# Mutations in an antibody Fv against an acyl carrier protein

The target is an acyl carrier protein from an Alphaproteobacteria bacterium.

Target sequence: MSDIKDRVKDILAEECAVDRAALTNEARLDDVGISSVDMVQVIFAIEEEFGISIGDGDIGLEIETVGEVTDAVAKVIADAKAGA

Starting Fv, numbered sequentially along the heavy (H:) and light (L:) chains: VH: QVQLLESGGKLVKPGGSLRLSCAASGFTFSSWGMIWIRQAPGKGLEWISYISYDGGTTIYADSLMGRFTISRDNAKNSLYLQMNSLRTEDTAVYYCARAFSLGYLKDIRALKIPHWGQGTLVTVSS VL: DIVMTQSPLSLPVTPGEPASISCRSSQSLVNSDGFTLLEWYLQKPGQSPQLLIYLVSRRASGVPDRFSGSGSGTDFTLKISRVEAEDAGVYYCMQALQWPLTFGGGTKVEIK

Predicted structure:
Amino acid sequence: MSDIKDRVKDILAEECAVDRAALTNEARLDDVGISSVDMVQVIFAIEEEFGISIGDGDIGLEIETVGEVTDAVAKVIADAKAGA
Amino acid sequence: QVQLLESGGKLVKPGGSLRLSCAASGFTFSSWGMIWIRQAPGKGLEWISYISYDGGTTIYADSLMGRFTISRDNAKNSLYLQMNSLRTEDTAVYYCARAFSLGYLKDIRALKIPHWGQGTLVTVSS
Amino acid sequence: DIVMTQSPLSLPVTPGEPASISCRSSQSLVNSDGFTLLEWYLQKPGQSPQLLIYLVSRRASGVPDRFSGSGSGTDFTLKISRVEAEDAGVYYCMQALQWPLTFGGGTKVEIK
């Protein structure tokens, strides 16, 4: 289990004030009440937490589920470590 | 660490052409939209062009009147500005910058521009 | 095009005193999701611009908390609670709501 993906779900729950238990990988962002406004705040919180930068090519309009968010963030972190 | 380095600025006569380059390093260039912004001597900042992370979208300031072309080569981590039919009014320092446009928001274009190059001076004079 | 109007054009300030810079947009900067897309940049002498504030009031990484942004709709303010010598330069507001991106005319902060 990726500690990174669990921490991203914690940030989603904290920033968006949603029930952590509702944040399954299959959960749709709009179904759990996470708006595009919320996602802006979440992305900034993730960047600060992990010391990374998230570009347009990393997270786009086609991301619909919690699992897709956590997967995209994990990839950005992994790419940053490999480039270091 | 993010680095952007513009090059190619020089003295050109009116009507001439010039190609500017911006070399990127320290980040995944192909994940980021890029912009060119210029600043005439002693003047303010003017956005001139945008290109999306994959090159699929290009936008230009209307004041350029179709004379400039933005392009990128993601394999070379490089951004370009082809400038044609140069006029004295094009004299400026040209900056490349990395834009974050929040592609998941439908109507935001560039939310923040935290990283700018050093600039390259283009002088258009007889 | 969204016109961004800054005042004052020049702001001489004594070190340790507050400074306030105004920016007004020709139309609302609120997008359909409720974000207000207003940013502040500082260009120190001989340097490239640097981001200070985005989304009206969020400080960029490494920006001291003496900088604060506020405002709504069309009227925005950047405040420096206690100006330091390193704060000298030209401050620009910018709207990120639509193309073309447009900047204010700049406010030159000078240390007296």

All structures and binding effects here are computed, and however plausible, none has been measured.

## H:G103F

H:G103F in CDR-H3 ranks level with the starting design, which remains the baseline. The glycine only grazes target D56 and L61. Phenylalanine also reaches I59 and G60, but just as lightly, so the ring seems to find room without finding a pocket.

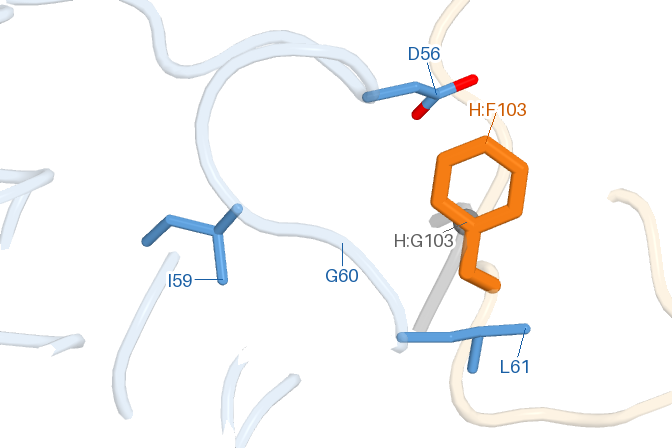
H:G103F beside target D56, I59, G60 and L61, with the old side chain gray, the new one orange and target residues blue. Only one of the repeated predictions is pictured each time, with dashes for its possible hydrogen bonds; the description keeps to bonds found in a majority of the models.

## H:S31Y and H:L105R

Combining H:S31Y and H:L105R gives a poorer predicted binder. In the baseline, H:S31 of CDR-H1 hydrogen-bonds backbone to backbone with target D56 and G57, and also bonds to D58. H:L105 of CDR-H3 rests against S36 and V40. The candidate has no reliable docking position; either bulk at the loop or charge beside the valine could be responsible.

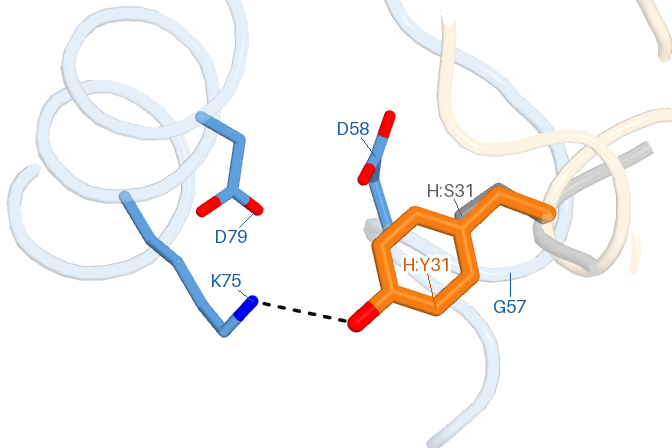
H:S31Y with target G57, D58, K75 and D79.

## L:R58N

L:R58N in CDR-L2 leaves the ranking essentially unchanged and is not kept. The arginine lies against target F44, whereas the shorter asparagine makes no lasting contact. This contact appears dispensable in the starting design.

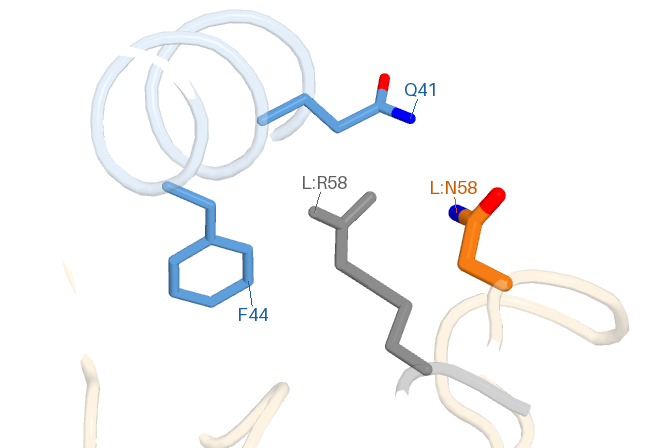
L:R58N near target Q41 and F44.

## H:S31L

With H:S31L alone, the candidate ranks far worse. It cannot be placed confidently on the target. Leucine lacks the hydroxyl that can bond to target D58, and its bulk may keep the backbone from pairing with D56 and G57.

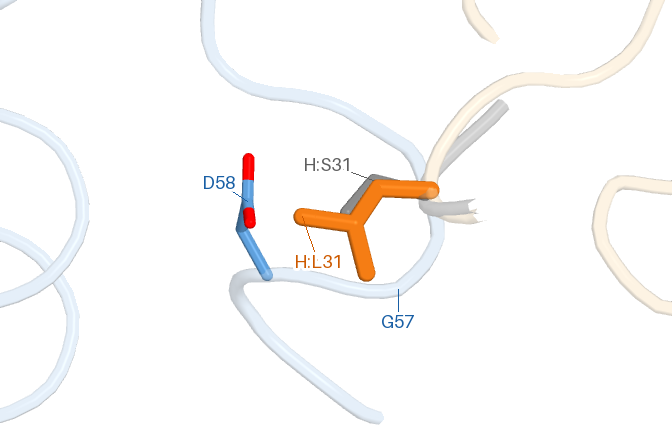
H:S31L beside target G57 and D58.

## H:W32Y, H:L102N and L:Y54L

The candidate carrying H:W32Y, H:L102N and L:Y54L ranks worse. In the baseline, H:W32 of CDR-H1 covers target S53, I54 and G55. H:L102 of CDR-H3 touches V40 and bonds to D56 through its backbone, while framework residue L:Y54 meets F44. The new complex is too uncertain to show which change matters.

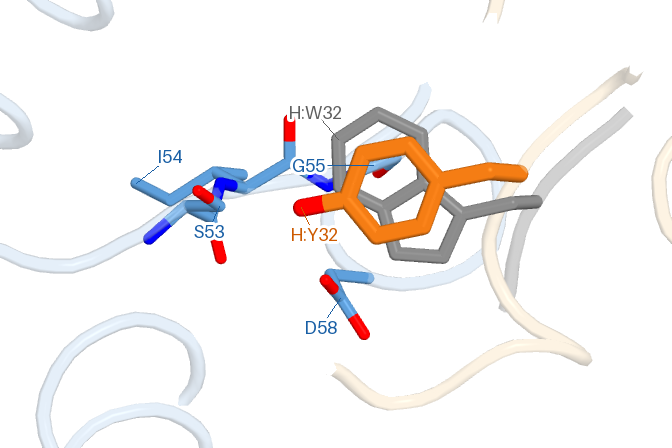
H:W32Y with target S53, I54, G55 and D58.

## H:Y50G, H:Y53F and L:D33A

Together, H:Y50G, H:Y53F and L:D33A make a poorer predicted binder. Of the original CDR-H2 tyrosines, H:Y50 brushes target D56 and H:Y53 lies on D56 and G57. L:D33 of CDR-L1 hydrogen-bonds to S36. Losing that bond, or the structural support of H:Y50, might be costly, but no dependable arrangement emerges to test either idea.

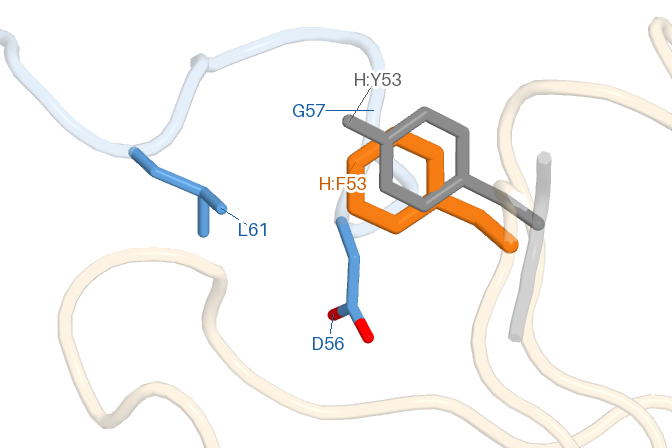
H:Y53F near target D56, G57 and L61.

## H:Y104L

H:Y104L in CDR-H3 ranks about the same, so the baseline stands. The tyrosine contacts target M39, and leucine settles against I59 instead. One hydrophobic contact seems simply to replace another.

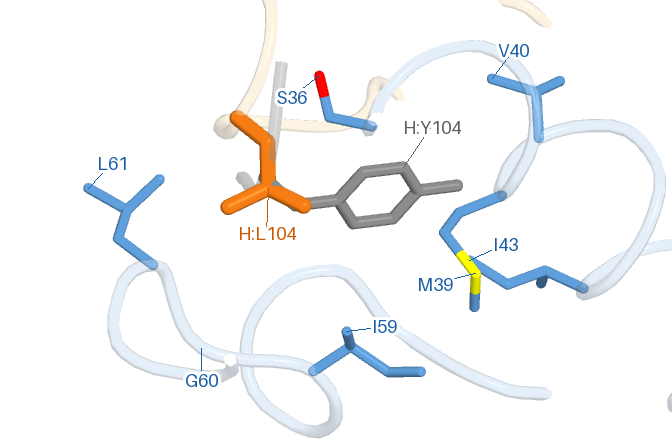
H:Y104L among target S36, M39, V40, I43, I59, G60 and L61.

## H:S31T and H:L102A

H:S31T with H:L102A yields a far better predicted binder, which becomes the baseline. Threonine preserves the serine's hydrogen bonds to target D56, G57 and D58 and adds packing against G57 and D58, plausibly through its extra methyl group. Alanine gives up the V40 contact but retains the backbone bond to D56. Nearby, H:F100 loses touch with I54.

A snugger fit along the target loop may explain the gain, although neither mutation is tested alone.

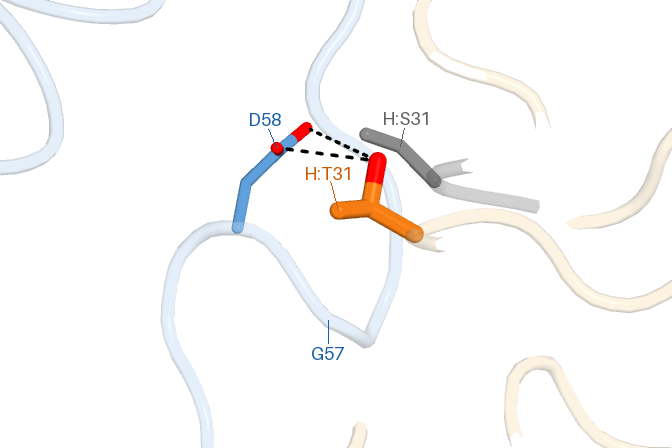
H:S31T beside target G57 and D58.

## L:Y54L

On its own, L:Y54L ranks better and is carried forward. Both tyrosine and leucine at this framework position pack against target F44, so the contacts do not explain the gain. A smaller, wholly nonpolar side chain may fit the ring more comfortably. The mutation also belonged to an earlier, poorer candidate, a reminder that a combination can conceal a useful member.

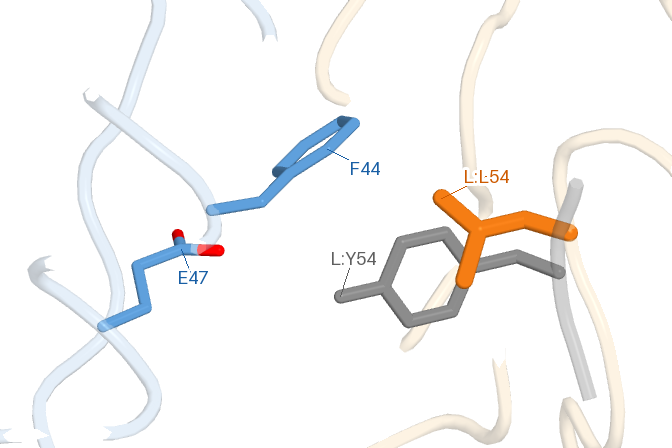
L:Y54L with target F44 and E47.

## H:F100L and H:A102N

The pair H:F100L and H:A102N ranks far worse. In the baseline, H:F100 of CDR-H3 bridges target helix residues I43 and F44 and loop residues G55 and D56, while the H:A102 backbone bonds to D56. The candidate has no trustworthy binding position. Leucine may be too small to span helix and loop, but asparagine at H:102 is also suspect, having now appeared in two poorer candidates.

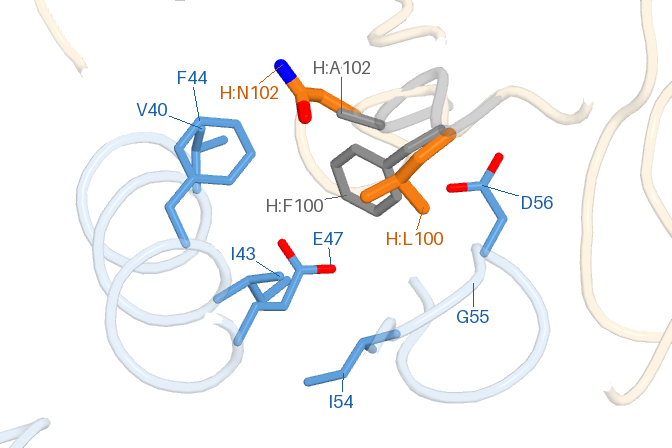
H:F100L and H:A102N with target V40, I43, F44, E47, I54, G55 and D56.

## H:Y53F, H:Y104D and L:S61G

A better predicted binder results from H:Y53F, H:Y104D and L:S61G, and all three enter the baseline. H:F53 keeps the packing on target D56 and G57, suggesting that the tyrosine hydroxyl is unnecessary. H:Y104, which by now lies on S36, V40 and L61, becomes an aspartate with no steady target contact. Neither residue at L:61 in CDR-L2 engages the target.

Elsewhere, H:R109 gains packing on S36 and V37, while hydrogen bonds from H:R98 to S53 and from the H:A102 backbone to D56 disappear. CDR-H3 may be resettling against the helix, but no single mutation can be credited.

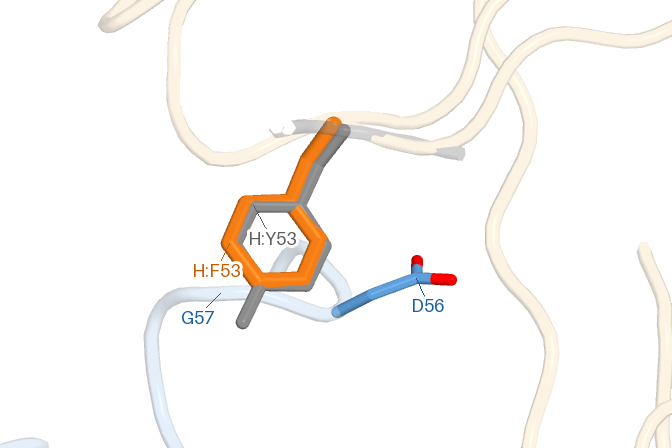
H:Y53F beside target D56 and G57.

## H:T31S, H:S101R and H:K112E

With H:T31S, H:S101R and H:K112E, the ranking is far worse. The baseline uses H:T31 to hold target D56 through D58. In CDR-H3, H:S101 bonds to D56 through both backbone and side chain, and H:K112 leans on F44 while forming a salt bridge with E47.

The candidate's placement is uncertain. Serine at H:31 supports docking in the starting design, so the likelier causes are arginine crowding D56 or glutamate repelling E47.

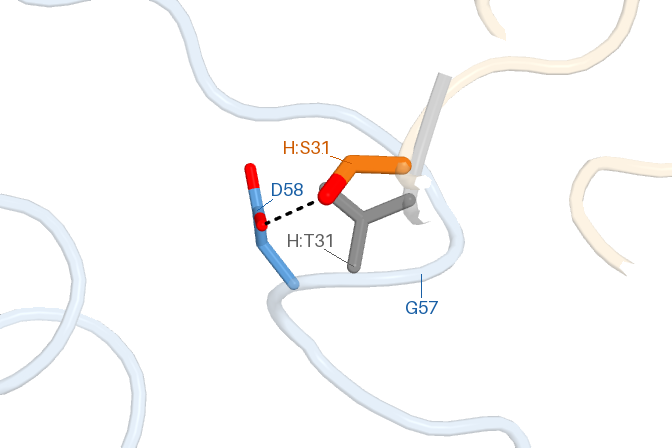
H:T31S next to target G57 and D58.

## H:G26S and H:A99Y

H:G26S plus H:A99Y is a poorer predicted binder. In CDR-H1, the glycine's faint contact with target A84 vanishes. In CDR-H3, tyrosine only skims D56, as alanine does. H:F100 regains I54, but H:R109 loses V37. These small shifts do not clearly account for the decline.

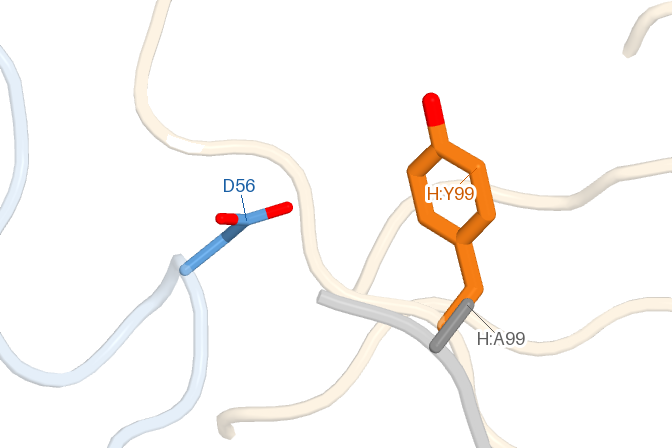
H:A99Y near target D56.

## L:D33L, L:L54Y and L:R58I

The light-chain combination L:D33L, L:L54Y and L:R58I ranks far worse. In the current baseline, L:D33 touches target V37 and L:L54 touches F44. L:R58 now packs on F44, hydrogen-bonds to Q41 and forms a salt bridge with E48.

No convincing complex is obtained. Isoleucine cannot make those polar interactions, which may matter more than the arginine's lone packing contact did at the start. The candidate also reverses the favorable L:Y54L, so the causes cannot be separated.

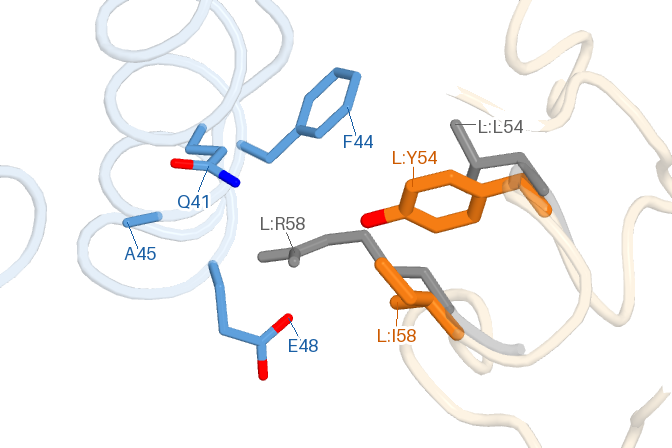
L:R58I and L:L54Y with target Q41, F44, A45 and E48.

## H:T31Y and H:W32Q

Introducing H:T31Y and H:W32Q produces a far poorer predicted binder. The original CDR-H1 pair follows the target loop, with tryptophan over S53 through G55 and threonine along D56 through D58. The candidate lacks a well-defined position on the target. Tyrosine may obstruct backbone pairing, as proposed for leucine, and glutamine offers no broad ring to cover the loop.

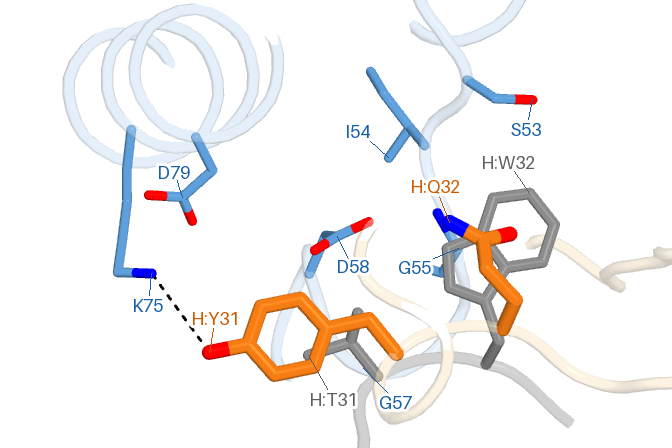
H:T31Y and H:W32Q with target S53, I54, G55, G57, D58, K75 and D79.

## The resulting design and what the target favors

The best design carries H:S31T, H:Y53F, H:L102A, H:Y104D, L:Y54L and L:S61G. It ranks far better than the start, and its interface is modelled with confidence.

Final sequence: VH: QVQLLESGGKLVKPGGSLRLSCAASGFTFSTWGMIWIRQAPGKGLEWISYISFDGGTTIYADSLMGRFTISRDNAKNSLYLQMNSLRTEDTAVYYCARAFSAGDLKDIRALKIPHWGQGTLVTVSS VL: DIVMTQSPLSLPVTPGEPASISCRSSQSLVNSDGFTLLEWYLQKPGQSPQLLILLVSRRAGGVPDRFSGSGSGTDFTLKISRVEAEDAGVYYCMQALQWPLTFGGGTKVEIK

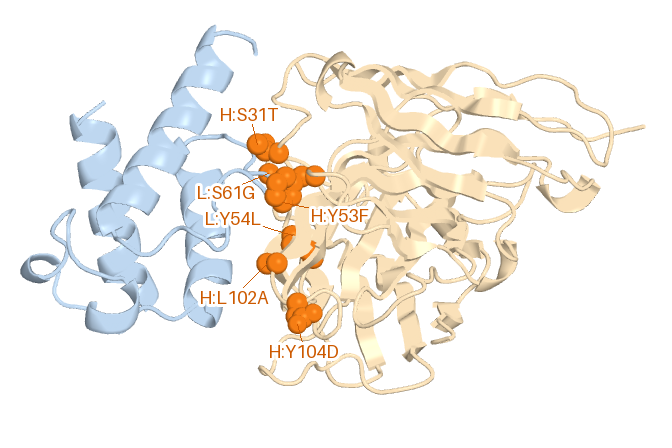
The whole final complex, with the target pale blue, the binder pale orange and side chains that differ from the start as orange spheres.

Along the target loop from S53 to D58, the predictions favor small hydroxyl residues framed by aromatic rings. H:T31 pairs with the backbone and bonds to D58, H:S101 bonds to D56, and H:W32 and H:F53 cover the glycine-containing stretch. H:F100 links this loop to the helix.

On the helix, they favor nonpolar packing around target F44, supplied by H:F100, H:A110, L:L54 and L:L55, with leucine preferred to tyrosine at L:54. Long, positively charged side chains suit the rim, where H:K112 and L:R58 lie against F44 and reach E47 and E48, respectively. Farther along, H:R109, L:D33 and L:F35 share the patch formed by S36, V37 and V40.

The clearest thing to avoid is bulk at H:31. The predictions also discourage shrinking the rings at H:32 and H:100, asparagine at H:102, arginine at H:101 and charge reversal at H:112, though these warnings rest only on combined mutations. H:103 and H:104 appear more tolerant, and adding a ring at H:103 brings no predicted benefit.